Nanobody swaps against a GIY-YIG domain protein

The target is a GIY-YIG domain-containing protein from Pseudomonadota, possibly a single domain of it. Its site is mostly helical, with some strand and loop, and mixes charged residues with tryptophans.

Target sequence: MTIEPRAYVYILASGRNGTLYTGSTTNLEGRIAEHKQGLLPGFTRRYGVTNLVWYEAFESLHDARDHEYAMKRWRRAWKLALIEKSNPDWIDLAESWNLG

Starting nanobody: QVQLVESGGGLVQAGGSLRLSCAASGRIYRIVMMGWYRQAPGKQRELVAAILTRDAEYYGDFVKGRFTISRGNAKNTVYLQMNSLSVEDTAVYYCAAQASVRVPGTGRVVPAYDYWGQGTQVTVSS

Predicted starting complex, target first:
């Protein structure tokens, strides 16, 4: 029996070294689709921030929200360090998910 | 409550090395970041290095490859290996962590907060 993740923290970017957005969700694919379709009013729609450049799975939404809260207080350079470690080419990680 | 205890500071000649250590203890639920800041007399405290999630590392520009942050074998322990030290590295070095804690008795988790150690003096002589 495998324990499935229940939540995610993610970073969106407008492009390489672009504008960043940090969020959390219990449904990563659905949330990213909403961002890409412009269905969520606010910062990401206003600035076109839709590429998924980093995410981490969590066992609970509470843990994800706590992690997101901490990350929202991070310097930009710390978020860049996360991205560069795991995704140095800034690939849109959702590209293979056929979200459009 | 989280306690951070630093060790490893002291006097070293220019060009030398020191290794600082920091152990975090208390009712820690999760540590989001651990790292090192420093403060020289009359200067603002500045970030030296941090270990982030998935072991991503960040270094202040002044480090220029001379220092390395790493996790220790013991849980909630980090090290700062400082090589090629110069007089300008003289400062009090503080361990810092962003951590969430579990409240005894209730199981409630307090959201991540910033904690600081007492500091350890590093003095580099010429």
């Amino acid at each position: 029996m495998t324990i499935e993740p229940r939540a995610y923290v993610y970073i969106l970017a407008s492009g390489r070294n672009g504008t960043l957005y940090t969020g959390s969700t219990t449904n990563l694919e659905g949330r990213i689709a909403e961002h890409k379709q412009g269905l969520l009013p606010g910062f990401t729609r206003r600035y076109g921030v839709t590429n998924l450049v980093w995410y981490e799975a969590f066992e609970s939404l509470h843990d994800a929200r706590d992690h997101e809260y901490a990350m929202k207080r991070w310097r930009r350079a710390w978020k860049l360090a996360l991205i560069e470690k795991s995704n140095p080419d800034w690939i849109d990680l959702a590209e293979s998910w056929n979200l459009g | 409550q989280v306690q951070l205890v630093e060790s490893g500071g002291g006097l070293v000649q220019a060009g030398g090395s020191l290794r600082l250590s920091c152990a975090a203890s208390g009712r820690i639920y999760r540590i989001v970041m651990m790292g090192w800041y420093r403060q020289a007399p009359g200067k603002q405290r500045e970030l030296v290095a941090a270990i982030l999630t998935r072991d991503a590392e960040y270094y202040g520009d002044f480090v220029k490859g001379r220092f390395t942050i790493s996790r220790g074998n013991a849980k909630n322990t980090v090290y700062l290996q400082m090589n090629s030290l110069s007089v300008e590295d003289t400062a009090v070095y503080y361990c810092a962590a962003q951590a969430s804690v579990r409240v005894p008795g209730t199981g409630r988790v307090v959201p991540a907060y910033d904690y600081w150690g007492q500091g350890t003096q590093v003095t580099v002589s010429s």

All structures and binding effects here are computed rather than measured, and may be mistaken. Numbering runs sequentially along each chain, without an antibody scheme. Swapped residues belong to the binder, and the partners they touch belong to the target.

The first candidate is M33G+D55N+A112L. Met33 rests on target Trp78, Asp55 grazes Lys85, and Ala112 makes backbone hydrogen bonds to Asp66 and Arg73. The variant is predicted to bind far less tightly than the starting design. No reliable pose emerges, and no single swap can be blamed.

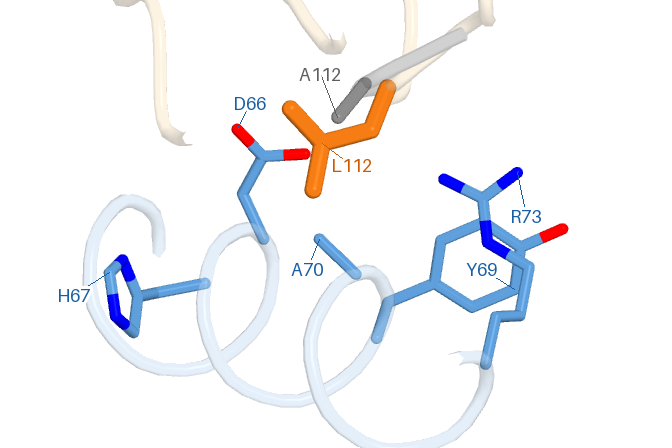
A112L laid onto the earlier pose near target Asp66 and Arg73, with the old side chain gray, the new orange and target residues blue. In every panel, a dashed line is a polar contact in that particular model; the description keeps to bonds found in a majority of the models.

Y113T changes a CDR3 tyrosine that only brushes target Arg73. Predicted affinity stays about as it is. Threonine brushes the same residue, suggesting that the ring contributes little.

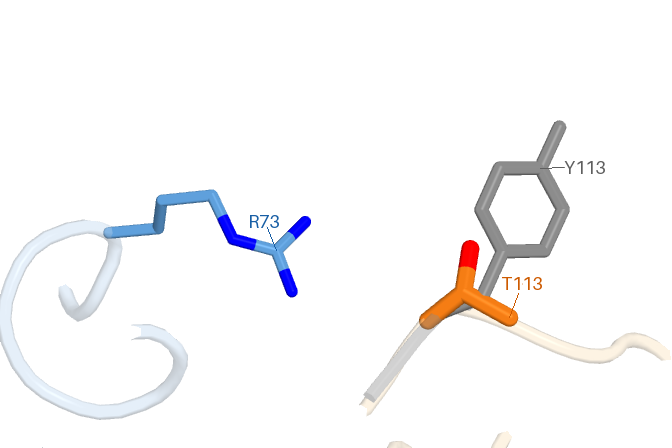
Y113T beside target Arg73.

R30S replaces a CDR1 arginine that lies against target Phe58 and Asp63, forming a salt bridge with the latter. Against the current lead, it likely loses on predicted binding. Serine merely skims Asp66 and His67, and binder Thr53 slips off His67. The missing charge pair and packing plausibly explain the cost.

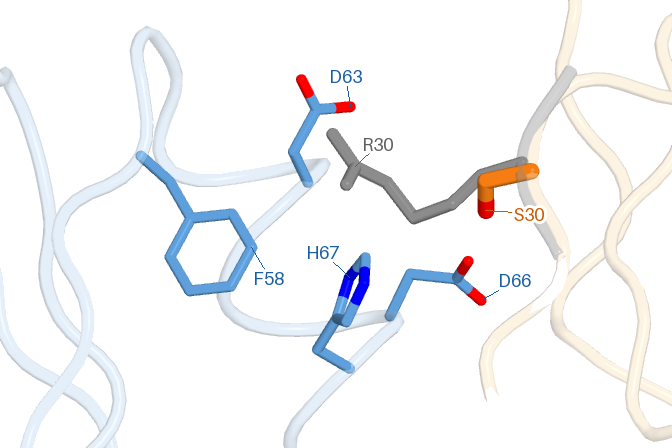
R30S with target Phe58, Asp63, Asp66 and His67.

T53G removes the CDR2 side chain resting on target His67. The binder ends up binding better in the prediction, and this becomes the current lead. Glycine hardly reaches His67 and Trp74, and several contacts elsewhere disappear, so contacts do not explain the gain. Glycine may relieve crowding or backbone strain.

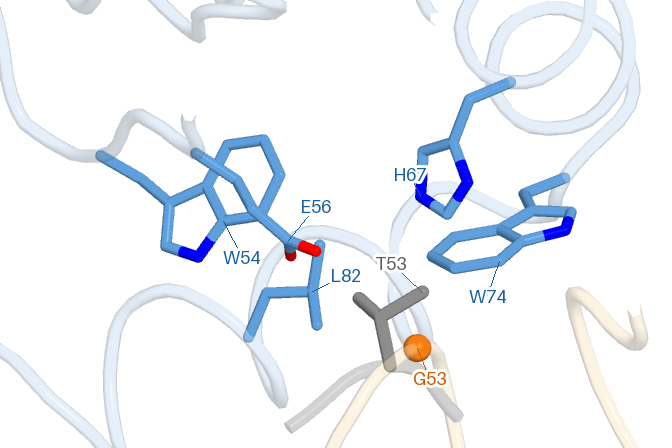
T53G with target Glu56, His67 and Trp74.

A112P alters a CDR3 alanine whose backbone bonds to target Arg73. Relative to the current lead, it seems to favor complex formation in the model, and is carried forward. Proline keeps that hydrogen bond and settles against Asp66 and Ala70, probably adding buried surface while stiffening the loop.

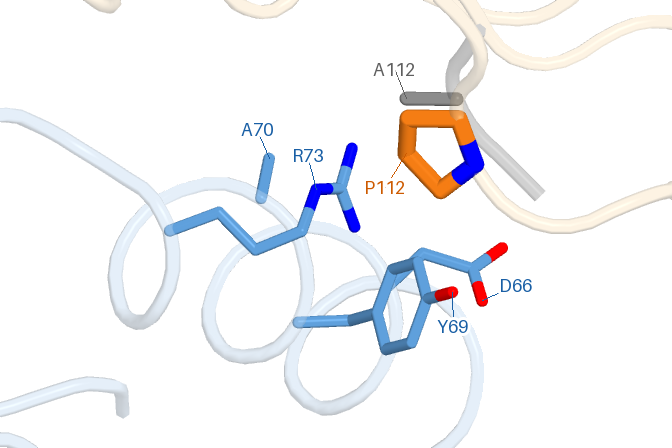
A112P with target Asp66, Tyr69, Ala70 and Arg73.

D55L changes the CDR2 aspartate grazing target Lys85. If tested, it is expected to come out behind the current lead. Leucine makes equally faint contact, so the cause may be lost long-range attraction to the lysine, or a greasy side chain left in water.

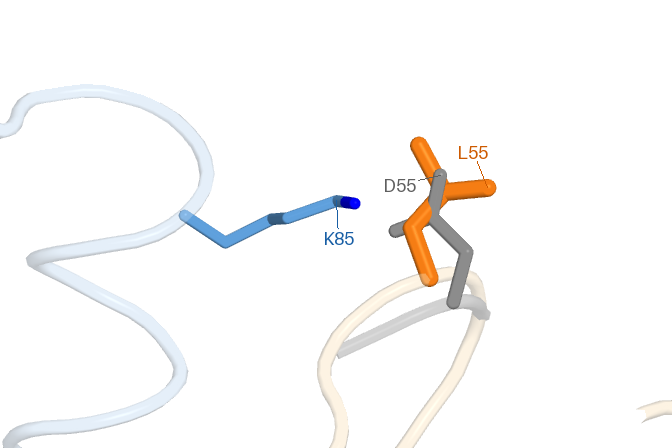
D55L beside target Lys85.

Next comes Y29L+R30S+A56V. Tyr29 hydrogen-bonds to target Asp63, Arg30 engages Asp63 and Phe58, and Ala56 sits against Leu82 and Lys85. The modelled complex holds more tightly, and all three swaps enter the current lead. Leu29 leans on His62, Ser30 hydrogen-bonds to Asp66, and Val56 adds Ala81. Binder Arg54 regains a salt bridge to Glu56 and binder Val32 reaches Asp66, although Pro112 loses its bond to Arg73. R30S alone is unfavorable in the starting design, so the changed surroundings may accommodate it or outweigh its cost.

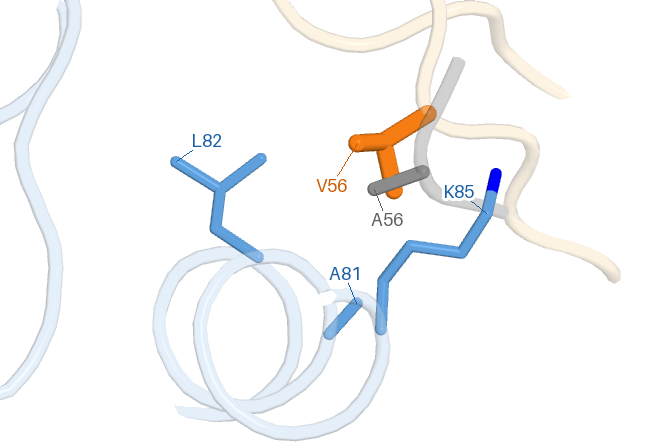
A56V with target Ala81, Leu82 and Lys85.

L29Y+Q98L+S100P replaces the leucine on target His62 and two CDR3 hydrogen-bonders, Gln98 to Trp74 and Ser100 to Asp66. Computed affinity weakens sharply. Both bonds vanish: Tyr29 and Leu98 make only glancing contact, while Pro100 rests on Asp66. The lost polar pairing may matter, and a new salt bridge from binder Arg102 to Asp66 does not compensate.

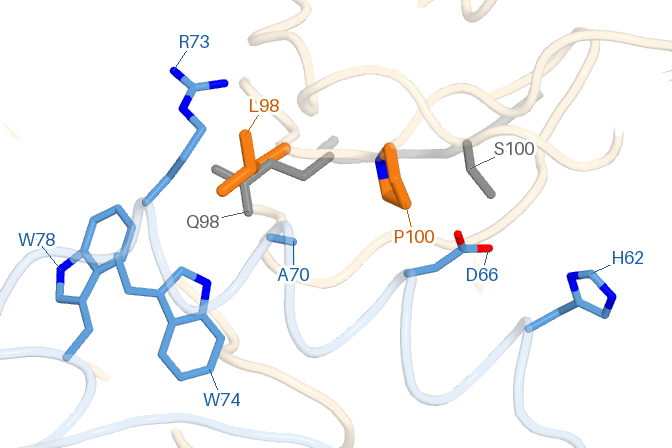
Q98L+S100P with target Asp66, Ala70, Arg73 and Trp74.

In V32Y+M33V+G53R, the outgoing Val32 spans target Asp66, His67, Ala70 and Trp74, Met33 meets Trp78, and Gly53 skims His67 and Trp74. This candidate likely loses to the current lead on modelled binding. Tyr32 gives up Trp74, Val33 touches both tryptophans, and Arg53 bonds to Glu56 and His67. Binder Arg54 loses its packing on Glu56 and its bond to the Ala57 backbone, so the added bulk may displace useful contacts.

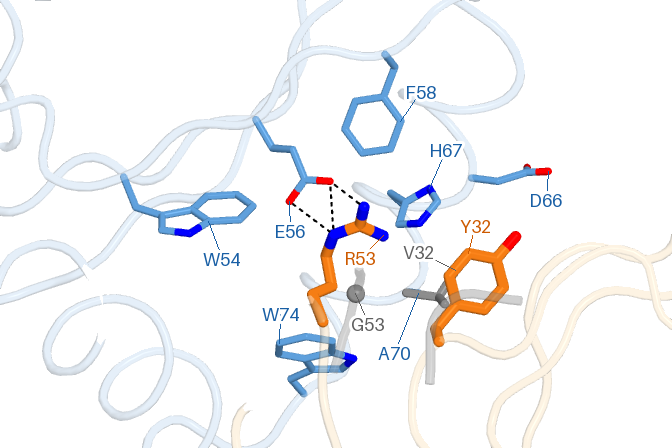
V32Y+G53R with target Glu56, Phe58, His67 and Trp74.

L52M changes the CDR2 leucine lying across target Trp74 and Trp78. The binder ends up with far worse predicted binding. Methionine touches both rings too, though binder Arg54 loses its bond to Ala57. The contacts hardly explain so large a drop; leucine's branched, less flexible shape may fit better.

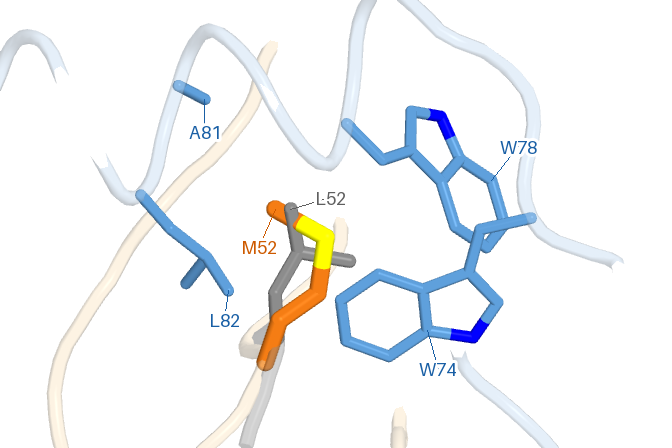
L52M with target Trp74, Trp78, Ala81 and Leu82.

S30M replaces the serine hydrogen-bonded to target Asp66. Modelled complex formation seems essentially unaffected, and serine stays. Methionine lies along Asp63, Asp66 and His67, perhaps trading the bond for packing of similar worth.

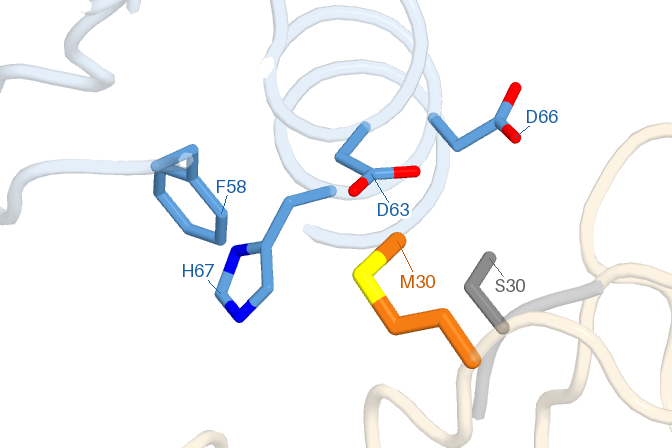
S30M with target Asp63, Asp66 and His67.

In S100R+V103R+P112A, Ser100 starts out bonded to target Asp66, Val103 has no lasting partner, and Pro112 covers Asp66, Tyr69 and Ala70. A test is expected to place this candidate far behind the current lead. Arg100 forms salt bridges with Asp63 and Asp66, Arg103 stays unengaged, and Ala112 offers only a backbone bond to Arg73. Losing proline's packing and binder Ser30's hydrogen bond may outweigh the new charge pairs.

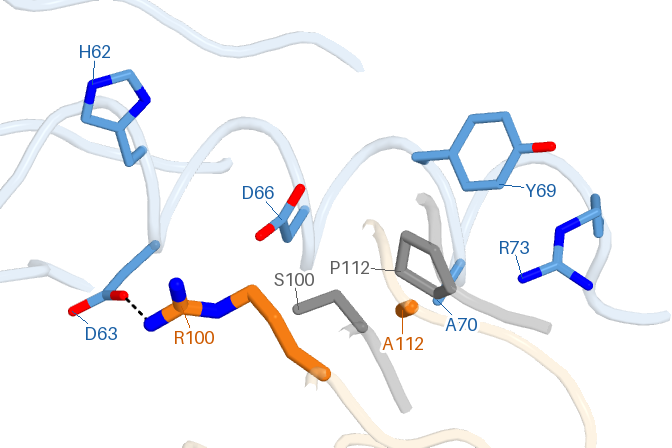
S100R+P112A with target Asp63, Asp66, Tyr69 and Arg73.

L29N+R54K+Y58F changes Leu29 on target His62, Arg54 on Glu56 and Ala57, and Tyr58 on Ala77, Trp78 and Ala81. The variant is predicted to bind about as tightly as the current lead, which stands. Asn29 hydrogen-bonds to Asp63 and Asp66, Lys54 keeps the salt bridge, and the binder's Phe58 retains Ala77 and Trp78. Preserved charge and aromatic character probably cushion the changes.

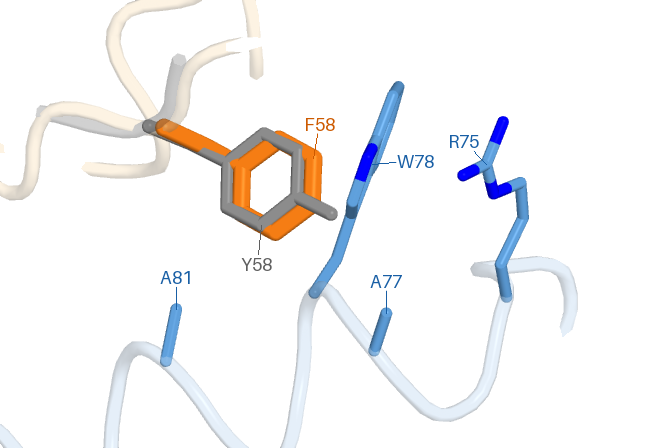
Y58F with target Ala77, Trp78 and Ala81.

L52W revisits the leucine on target Trp74 and Trp78. It greatly weakens predicted affinity. No dependable pose results, so contacts offer no explanation, but the indole may be too large here.

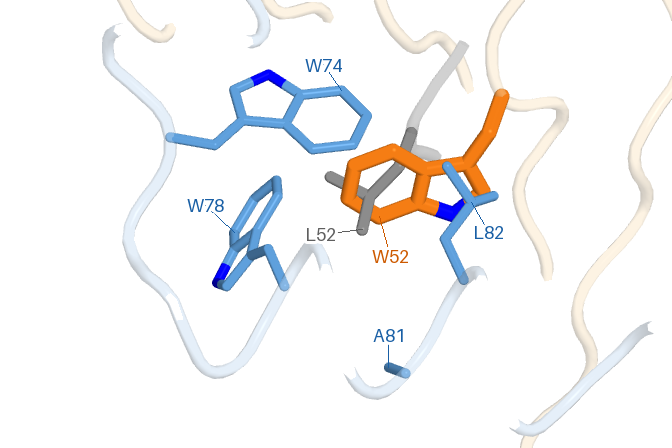
L52W with target Trp74, Trp78, Ala81 and Leu82.

V110D puts a charge at a CDR3 position with no persistent target contact. It likely ties with the current lead on computed binding, and is not kept. Aspartate finds no partner either, and presumably faces water.

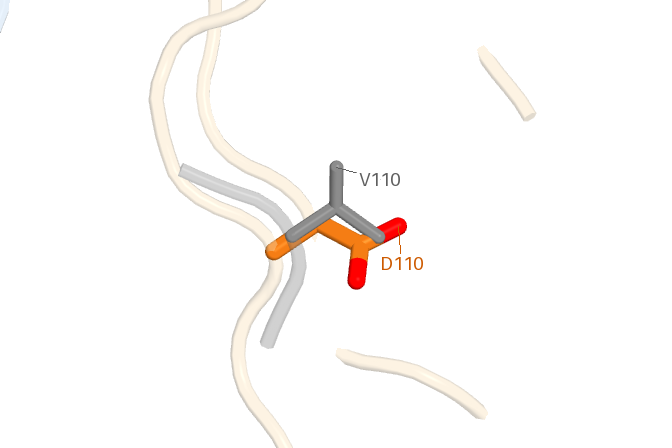
V110D, with no target residue near enough to draw.

G53D adds a side chain where glycine skims target His67 and Trp74. The binder ends up binding far worse in the model. Aspartate hydrogen-bonds to His67 but sits near the negative Glu56, and binder Arg54 loses its bond to Ala57. Repulsion probably compounds the cost of filling this space.

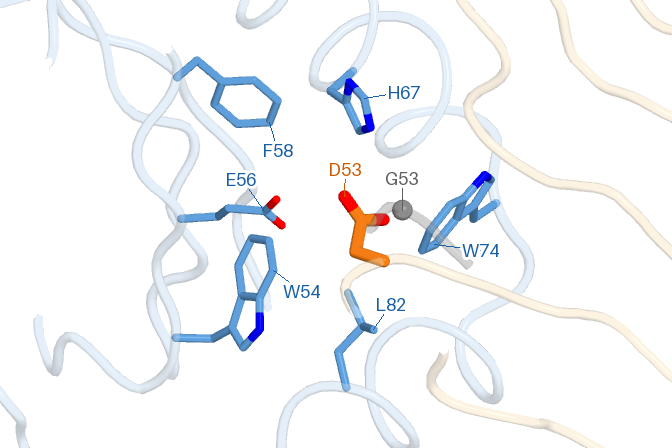
G53D with target Glu56, His67 and Trp74.

I31T+Q98D+P112T alters Ile31, which brushes target His67, Gln98, bonded to Trp74, and Pro112, seated on Asp66, Tyr69 and Ala70. If tested, it is predicted to fall far behind the current lead. Thr31 still brushes His67, but Asp98 loses the hydrogen bond and Thr112 has no stable contact. The CDR3 losses are plausible causes, though neither is isolated.

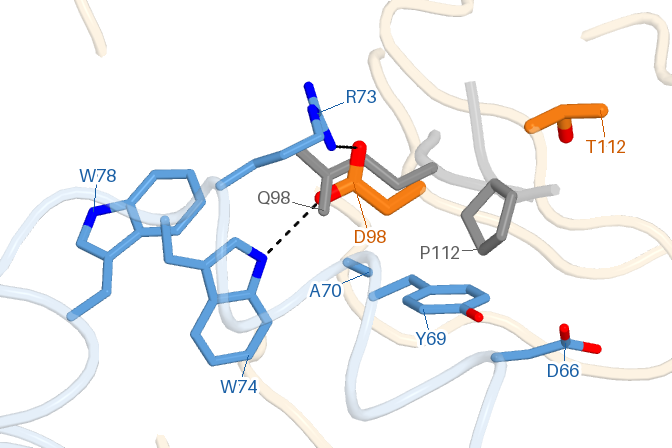
Q98D+P112T with target Asp66, Tyr69, Ala70 and Trp74.

The best design overall carries Y29L+R30S+T53G+A56V+A112P. It has a confidently modelled interface and is predicted to bind far better than the start.

Final sequence: QVQLVESGGGLVQAGGSLRLSCAASGRILSIVMMGWYRQAPGKQRELVAAILGRDVEYYGDFVKGRFTISRGNAKNTVYLQMNSLSVEDTAVYYCAAQASVRVPGTGRVVPPYDYWGQGTQVTVSS

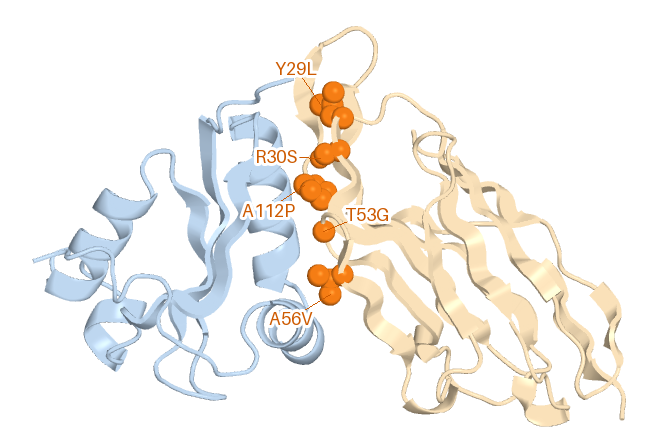
The final complex, with the target pale blue, the binder pale orange and side chains that differ from the start as orange spheres.

The predictions favor a close hydrophobic fit around target Trp74 and Trp78, supplied by binder Val32, Met33, Leu47, Leu52 and an aromatic residue at 58, with Val56 on the neighboring Ala81 and Leu82. Single swaps give the clearest preferences: leucine at binder position 52, glycine at 53, proline at 112, and aspartate over leucine at 55. The favored designs also keep a positive residue at 54 for target Glu56, and hydrogen bonds from Gln98 to Trp74 and Ser100 to Asp66, although this evidence comes from combined swaps.

Binder positions 29, 30, 110 and 113 allow some variety, with 30 depending on context. The predictions discourage methionine or tryptophan at 52, an acid at 53 near target Glu56, and new salt bridges bought at the expense of existing packing and hydrogen bonds.